The target is Exosporium protein C from Bacillaceae.

Target sequence: MAKQIFGFGSSVPTSASESLNRTIPMTPQSIKLAAFGLFVPNQSNNVLLNATVGVKATALTPTALFTIFRNSAVIFTTRITLDEDVGDFQTISFQAIETNAPGGYHSYSVRVELDSSLLLDQAEVIGPITFSGYSIG

Starting nanobody, numbered sequentially along the chain: QVKLQESGGGLVQPGESLTLSCAVSVRINDNFKMGWYRQAPGKQREMVASIWYDGFLLYLDSVKGRFTVSRDNTKNTVKLQMNSLKPEDTAIYYCNASNFDDDGQRNYWGQGTQVTVSS

Predicted starting complex, target first:
Amino acid sequence: MAKQIFGFGSSVPTSASESLNRTIPMTPQSIKLAAFGLFVPNQSNNVLLNATVGVKATALTPTALFTIFRNSAVIFTTRITLDEDVGDFQTISFQAIETNAPGGYHSYSVRVELDSSLLLDQAEVIGPITFSGYSIG
Amino acid sequence: QVKLQESGGGLVQPGESLTLSCAVSVRINDNFKMGWYRQAPGKQREMVASIWYDGFLLYLDSVKGRFTVSRDNTKNTVKLQMNSLKPEDTAIYYCNASNFDDDGQRNYWGQGTQVTVSS
Repeated sequence: MAKQIFGFGSSVPTSASESLNRTIPMTPQSIKLAAFGLFVPNQSNNVLLNATVGVKATALTPTALFTIFRNSAVIFTTRITLDEDVGDFQTISFQAIETNAPGGYHSYSVRVELDSSLLLDQAEVIGPITFSGYSIG
Repeated sequence: QVKLQESGGGLVQPGESLTLSCAVSVRINDNFKMGWYRQAPGKQREMVASIWYDGFLLYLDSVKGRFTVSRDNTKNTVKLQMNSLKPEDTAIYYCNASNFDDDGQRNYWGQGTQVTVSS
């Protein structure tokens, strides 16, 4: 059985570590890291999404929450706990899979926020930021 | 202007339950995430539970299994059922509405309701 790629989308704001110093805001505030459009056929489809984001704790042990949206709907979340004393530069890569994605043209985006209870937790997005996806059916 | 009003806070004993309610003053469109956040003295505000318009849920790990968030779209209310309360749950609880659009994210907050679990 042959599968087809019906679409590809990508957003690569930066491909280099230490190319950014974007403060990650405390929940519920968040920042959008990347977004792209993707067509999904009306038939039952899989959407495969990939992201790579470089981050750095700048104080204490923040937890970063990454969220992938299809339009306004959350389709994927992941967390990473950072430690200023242990790792200066952290790169997180994650893959999200939607089965039975609705048909149509969608905007996929990835956002980040701090999901931490410590008063002085701080972190930044330092790059890279790559975000891409395929519509496969 | 969106206004949020919390109710249902109070003083309880450990192991007891409370139900918090959040009433929204205007119609909230499909792009809203609703949530409950709490802040104890000297700590940063933390997410307790959130619910998206399509029913997707997130919970703070320490409240999973004890707290349940739900939304009534016909009444524009969000509730937080808090069971098996512990002294560590003592905080001001805030309702939040987050609207996502092309310009980014807008956040609306309630005034907060105090929950105190005696030690």

The structures and binding outcomes here are all computed predictions, and none was measured.

The first round tried Gln105→Arg in the binder's CDR3, and put simply, it made the binder stick less tightly in the prediction. Glutamine had hydrogen-bonded to the backbone of target Pro28 and Ser30, and to the Ser30 side chain. With arginine, the binder could not be placed reliably on the target. An amide can both donate and accept hydrogen bonds, so it probably suited this target loop better than a longer, charged donor did. Gln105 stayed.

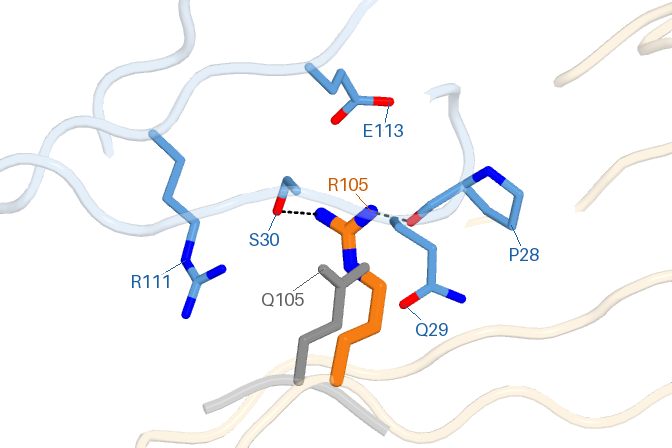
Gln105→Arg is shown near target Pro28, Gln29, Ser30, Arg111 and Glu113, with the old side chain gray, the new one orange and target residues blue. Here and below, any dashes link polar atoms that lie close in one sampled model; a bond that most other predictions lack is treated as absent in the text.

Here's my read on Phe56→Asn in CDR2: probably a loss in predicted affinity. The phenyl ring had rested against Val74 and Thr77 on a target strand, and the variant had no dependable binding mode. A small polar amide is likely a poor cover for the methyl groups of valine and threonine. The substitution was dropped.

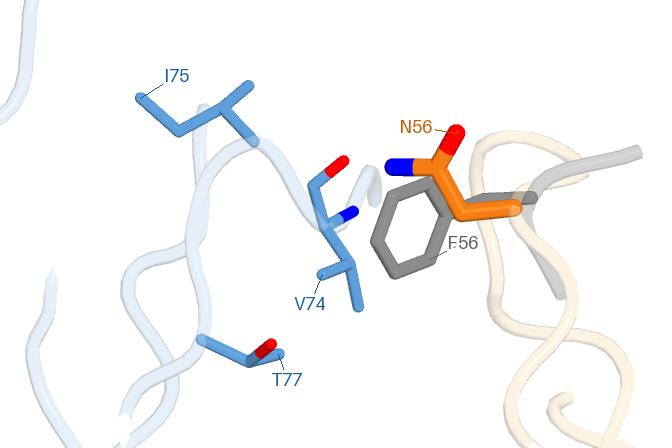
Phe56→Asn is overlaid on the earlier design's pose, beside target Val74, Ile75 and Thr77.

The Gln105→Trp variant was predicted to bind less tightly than the running best, which was still the starting design. Its position on the target was uncertain, so I can't say what became of the ring. A rigid indole would presumably struggle to reproduce glutamine's hydrogen bonds to target Pro28 and Ser30. Taken with the arginine result, this suggested that extra bulk was no replacement for a well-placed amide.

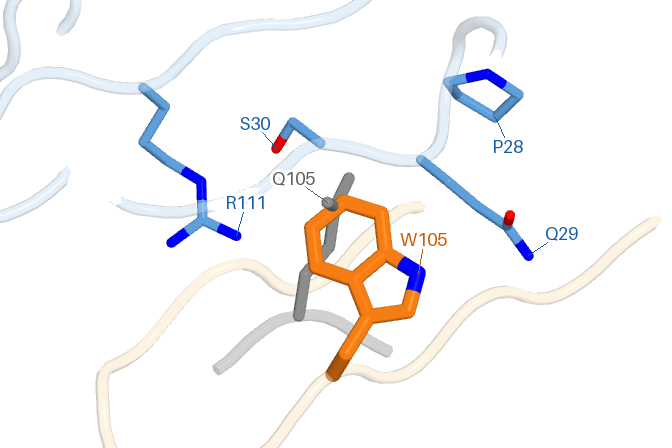
Gln105→Trp is overlaid on the earlier design's pose, with target Pro28, Gln29, Ser30 and Arg111.

In short, Asp30→Glu in CDR1 made the modelled binder stick more tightly. Aspartate had only grazed target Ser72, while glutamate brushed both Ser72 and Ala73. The extra methylene keeps the charge and adds reach, which may have helped, although such faint contacts don't fully explain the gain. This variant became the running best.

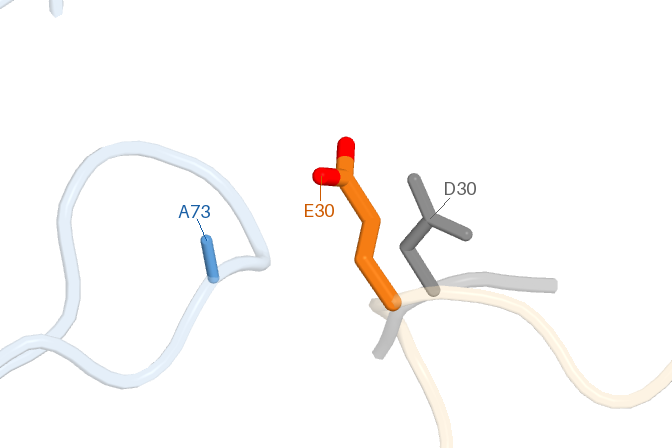
Asp30→Glu is shown by target Ala73, with the old binder overlaid on the new pose.

My read on Asp103→Tyr in CDR3 was a probable loss in computed affinity. Aspartate had formed a salt bridge with target Lys32, and the tyrosine variant gave no trustworthy arrangement of the complex. Losing the charge pair is one plausible cause, and fitting a large ring into the loop is another. Asp103 was retained.

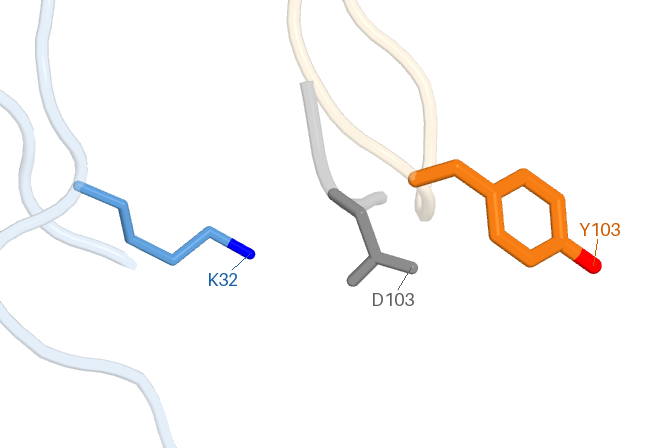
Asp103→Tyr is shown next to target Lys32.

The complex with Asn96→His, in CDR3, was predicted to hold about as tightly as the running best. Histidine lay against target Pro28 just as asparagine had, so either side chain seemed able to do that job. Elsewhere, binder Leu58 picked up a contact with target Leu65, without a clear net benefit. The substitution was not carried forward.

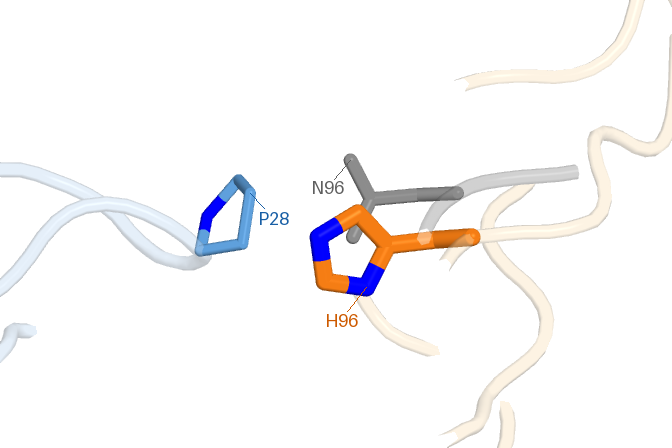
Asn96→His is shown with target Pro28.

Put simply, Phe56→Gln made the binder stick far less tightly in the model. In the running best, the ring leaned on target Thr77, whereas the glutamine variant had no well-defined placement. Glutamine is longer than the asparagine tried earlier, so added reach apparently could not make up for losing a broad nonpolar face. Phe56 stayed.

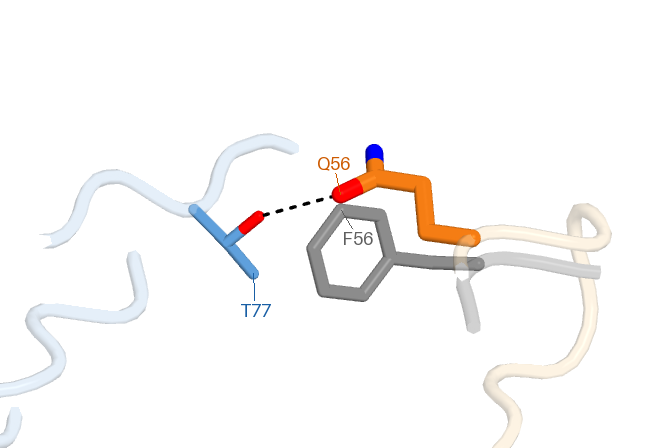
Phe56→Gln is shown beside target Thr77.

Here's how I read Phe56→Lys: probably a large loss in predicted affinity. Again the ring that had covered target Thr77 was gone, and no convincing complex emerged. Lysine has a stretch of hydrocarbon, but it is flexible and ends in a charge that is costly to bury. All the replacements were polar, which pointed to a need for hydrophobic packing without showing that it had to be aromatic. The running best was unchanged.

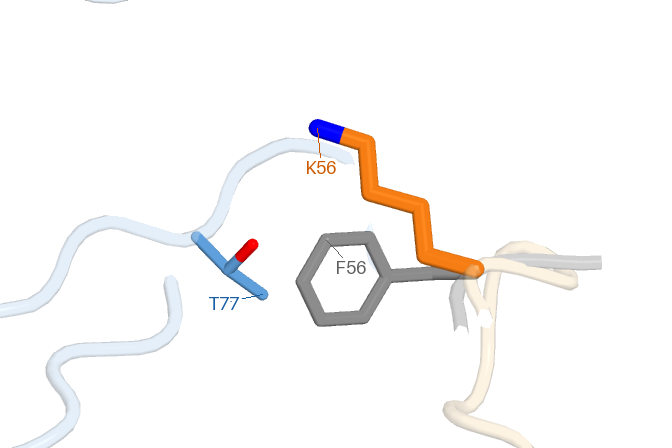
Phe56→Lys is overlaid on the earlier design's pose, near target Thr77.

With Ser98→Pro in CDR3, the complex was expected to be looser than the running best. Serine had made only glancing contact with target Pro28, and the proline variant could not be positioned with any certainty. So slight a contact hardly explains the result. Proline restricts the backbone and removes its amide hydrogen, so it may have disturbed the shape of CDR3. It was discarded.

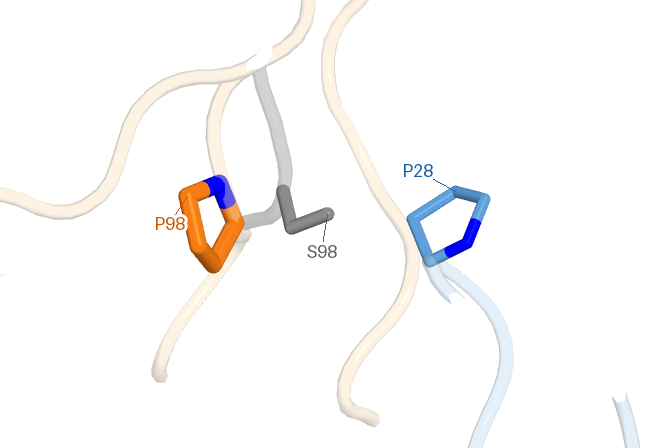
Ser98→Pro is shown near target Pro28.

In plain terms, Lys33→Arg in CDR1 was predicted to make the binder stick more tightly. Lysine had formed a salt bridge with target Glu113. Arginine kept that pairing and added a hydrogen bond to the backbone of target Pro28. Its guanidinium group can donate in several directions, which probably let it engage a strand and a loop of the target at once. The salt bridge from binder Asp103 to target Lys32 disappeared, so that pair was apparently dispensable here. Arg33 joined Glu30 in the running best.

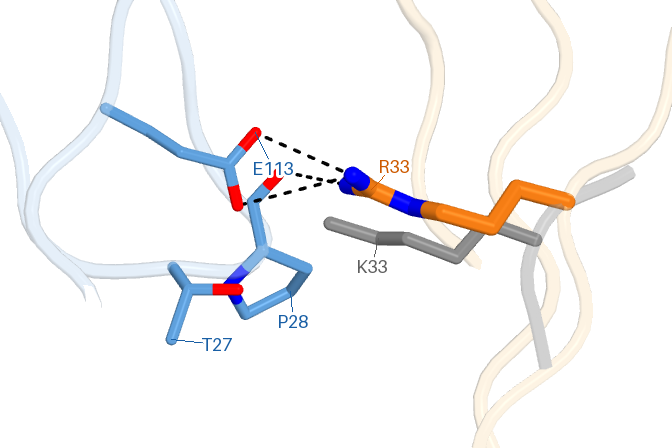
Lys33→Arg is shown with target Thr27, Pro28 and Glu113.

I read Asp54→Ala in CDR2 as a probable gain in modelled affinity. Aspartate had no consistent contact with the target, and alanine only just reached target Val74. That touch seems too small to account for the gain. My guess is that removing an unpaired charge helped near the hydrophobic patch used by binder Trp52 and Phe56. Ala54 was carried forward.

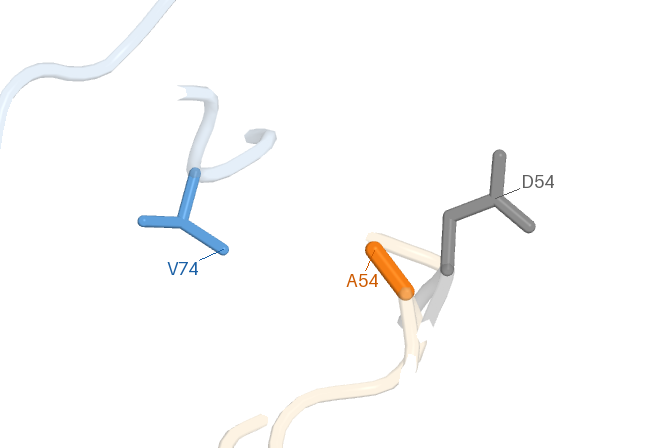
Asp54→Ala is shown beside target Val74.

The Arg33→Met variant was computed to bind far less tightly than the running best. Arginine had supplied the salt bridge to target Glu113 and the hydrogen bond to the target's Pro28 backbone, and without it the binding mode became uncertain. Methionine is long and flexible too, but it has no charge or side-chain donor. Together with the lysine comparison, this suggested that the positive, hydrogen-bonding tip was what mattered. Arg33 was kept.

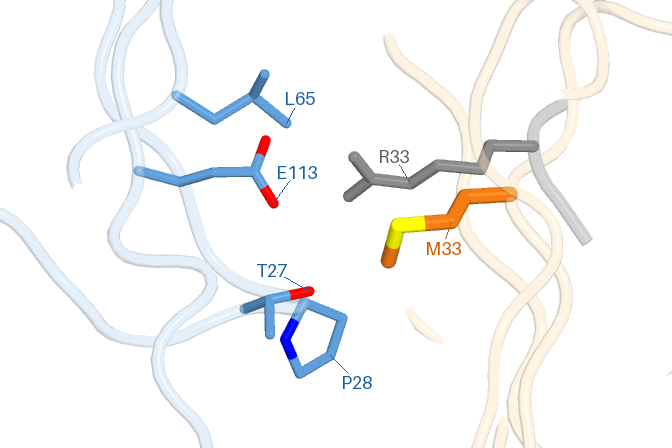
Arg33→Met is shown among target Thr27, Pro28, Leu65 and Glu113.

Put simply, Asn31→Ser in CDR1 tightened predicted binding. Asparagine had hydrogen-bonded to target Ser72 in the starting design, but by this round it merely rested against it. Serine made even lighter contact, so the contacts offer no direct explanation. A smaller residue may have let the neighbouring loops settle more comfortably. Ser31 entered the running best.

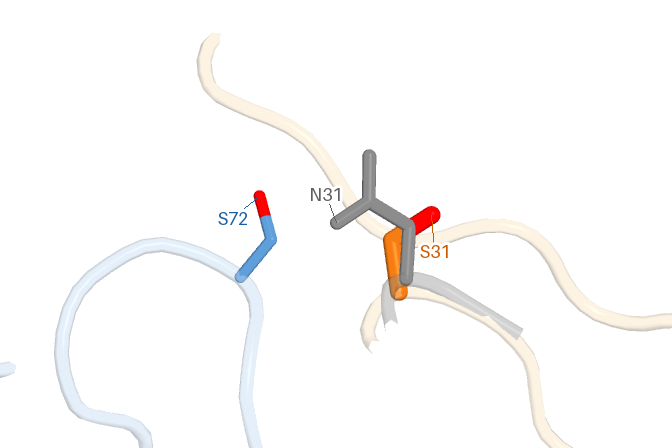
Asn31→Ser is shown next to target Ser72.

Here's my read on Ser31→Tyr: probably a loss in computed affinity. Tyrosine pressed against target Ser72, which serine had only skimmed. Both asparagine and tyrosine thus made fuller contact than serine and fared worse, which suggests that space was limited beside this target loop. More contact does not always mean a better fit, and Ser31 stayed.

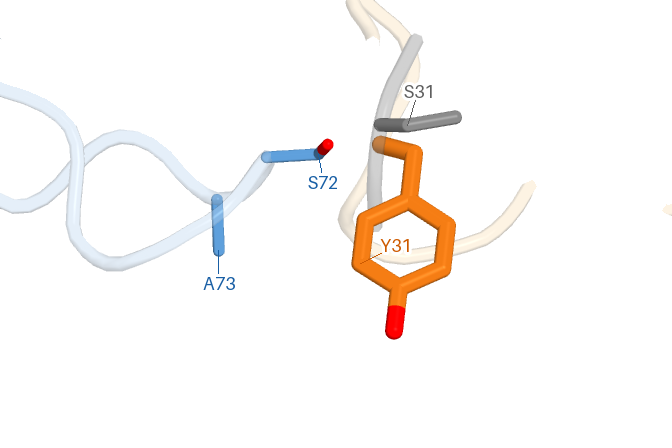
Ser31→Tyr is shown with target Ser72 and Ala73.

The complex with Phe100→Ile, in CDR3, was predicted to be weaker than the running best. Like phenylalanine, isoleucine sat against target Phe69 and Arg111, and its backbone hydrogen-bonded to target Ser72. Binder Gln105 even gained a contact with target Gln29. The difference probably lay in the quality of the packing, since a flat ring can stack with another ring or a guanidinium group in ways a branched aliphatic chain cannot. Phe100 was retained.

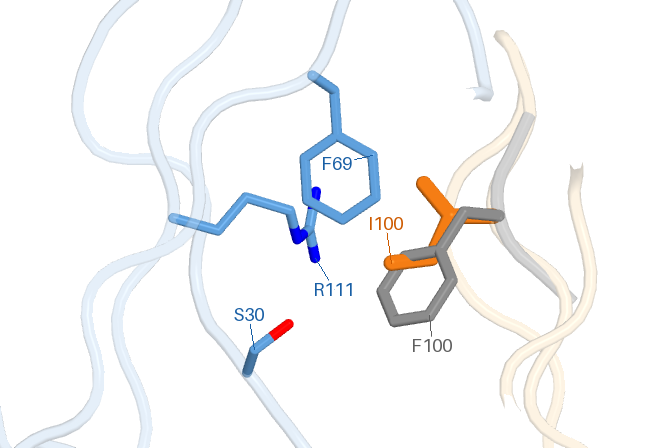
Phe100→Ile is shown near target Ser30, Phe69 and Arg111.

In short, Phe100→Gly left the modelled binder sticking far less tightly. Glycine kept neither the packing against target Phe69 and Arg111 nor a steady backbone hydrogen bond to target Ser72. Binder Trp52 also lost its contact with target Phe69. Removing the side chain and freeing the backbone seemed to unsettle the surrounding cluster, and the substitution was dropped.

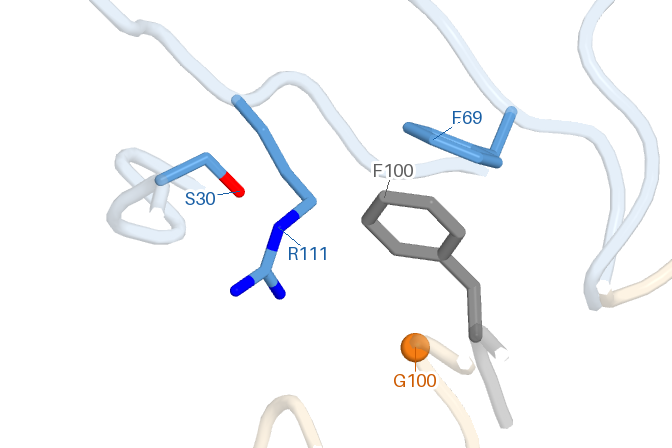
Phe100→Gly is shown with target Ser30, Phe69 and Arg111.

My read on Phe100→Val was a probable drop in predicted affinity. Valine behaved like isoleucine, keeping the contacts with target Phe69 and Arg111 and the backbone hydrogen bond to target Ser72, while binder Gln105 again met target Gln29. The loss was smaller than with glycine, suggesting that an aliphatic side chain could do part of the ring's job. Phe100 stayed.

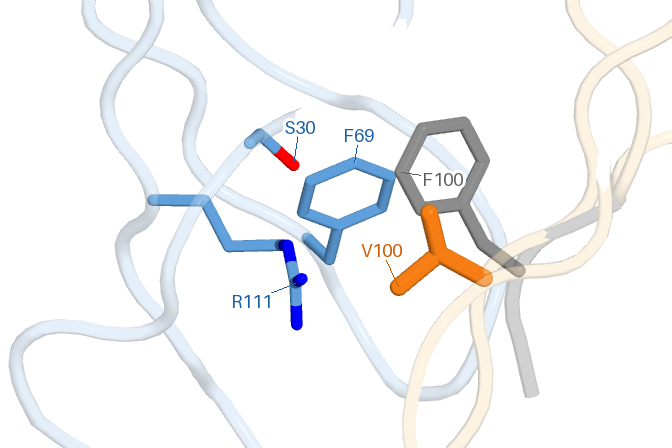
Phe100→Val is shown beside target Ser30, Phe69 and Arg111.

The Ser98→Ala variant was expected to bind about as tightly as the running best. Serine's faint touch on target Pro28 went away, and alanine made no lasting contact of its own. The hydroxyl therefore seemed to contribute little, which fits the idea that proline's trouble came from its backbone. Ser98 was left in place.

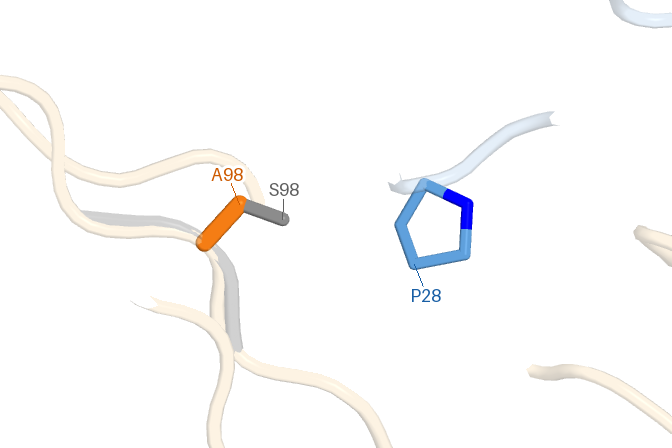
Ser98→Ala is shown near target Pro28.

The best design overall carried Asp30→Glu/Asn31→Ser/Lys33→Arg/Asp54→Ala. It was predicted to bind far more tightly than the starting nanobody, with a confidently modelled interface.

Final sequence: QVKLQESGGGLVQPGESLTLSCAVSVRINESFRMGWYRQAPGKQREMVASIWYAGFLLYLDSVKGRFTVSRDNTKNTVKLQMNSLKPEDTAIYYCNASNFDDDGQRNYWGQGTQVTVSS

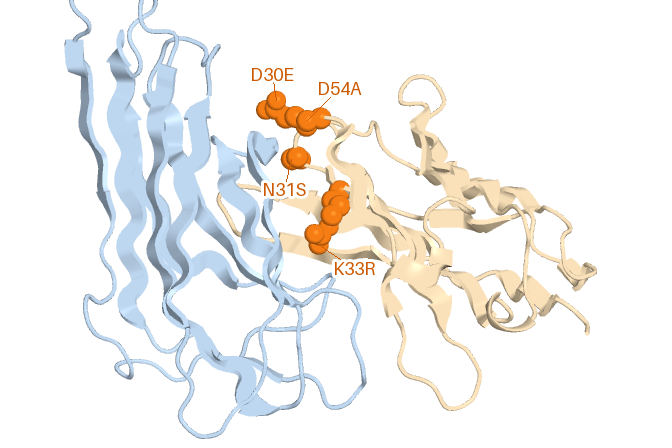
The whole final complex is shown with the target pale blue, the binder pale orange and the side chains that differ from the start as orange spheres.

For this target, the predictions favored specific polar contacts around its Thr27 to Ser30 loop, next to hydrophobic packing on its strands. On the polar side, that meant arginine at binder position 33, linking target Glu113 with the Pro28 backbone, and glutamine at 105, hydrogen-bonding to target Pro28 and Ser30. Binder Tyr37, Asn96, Asn107 and Trp109 also gathered around that proline. Of these, only Asn96 was varied, and histidine served about as well.

On the hydrophobic side, the predictions favored phenylalanine at binder position 100, against target Phe69 and Arg111, and at 56, which ended up against target Val74 and Ile75. Binder Trp52 and Leu58 extended this surface but were never substituted. At the edges of the interface, the preferred binder residues were glutamate at 30, a small serine at 31 and an uncharged alanine at 54.

The binder changes to avoid, going by the models, were polar or charged residues at 56, aliphatic residues or glycine at 100, loss of the positive charge at 33, bulky side chains at 31 or 105, tyrosine at 103 and proline at 98.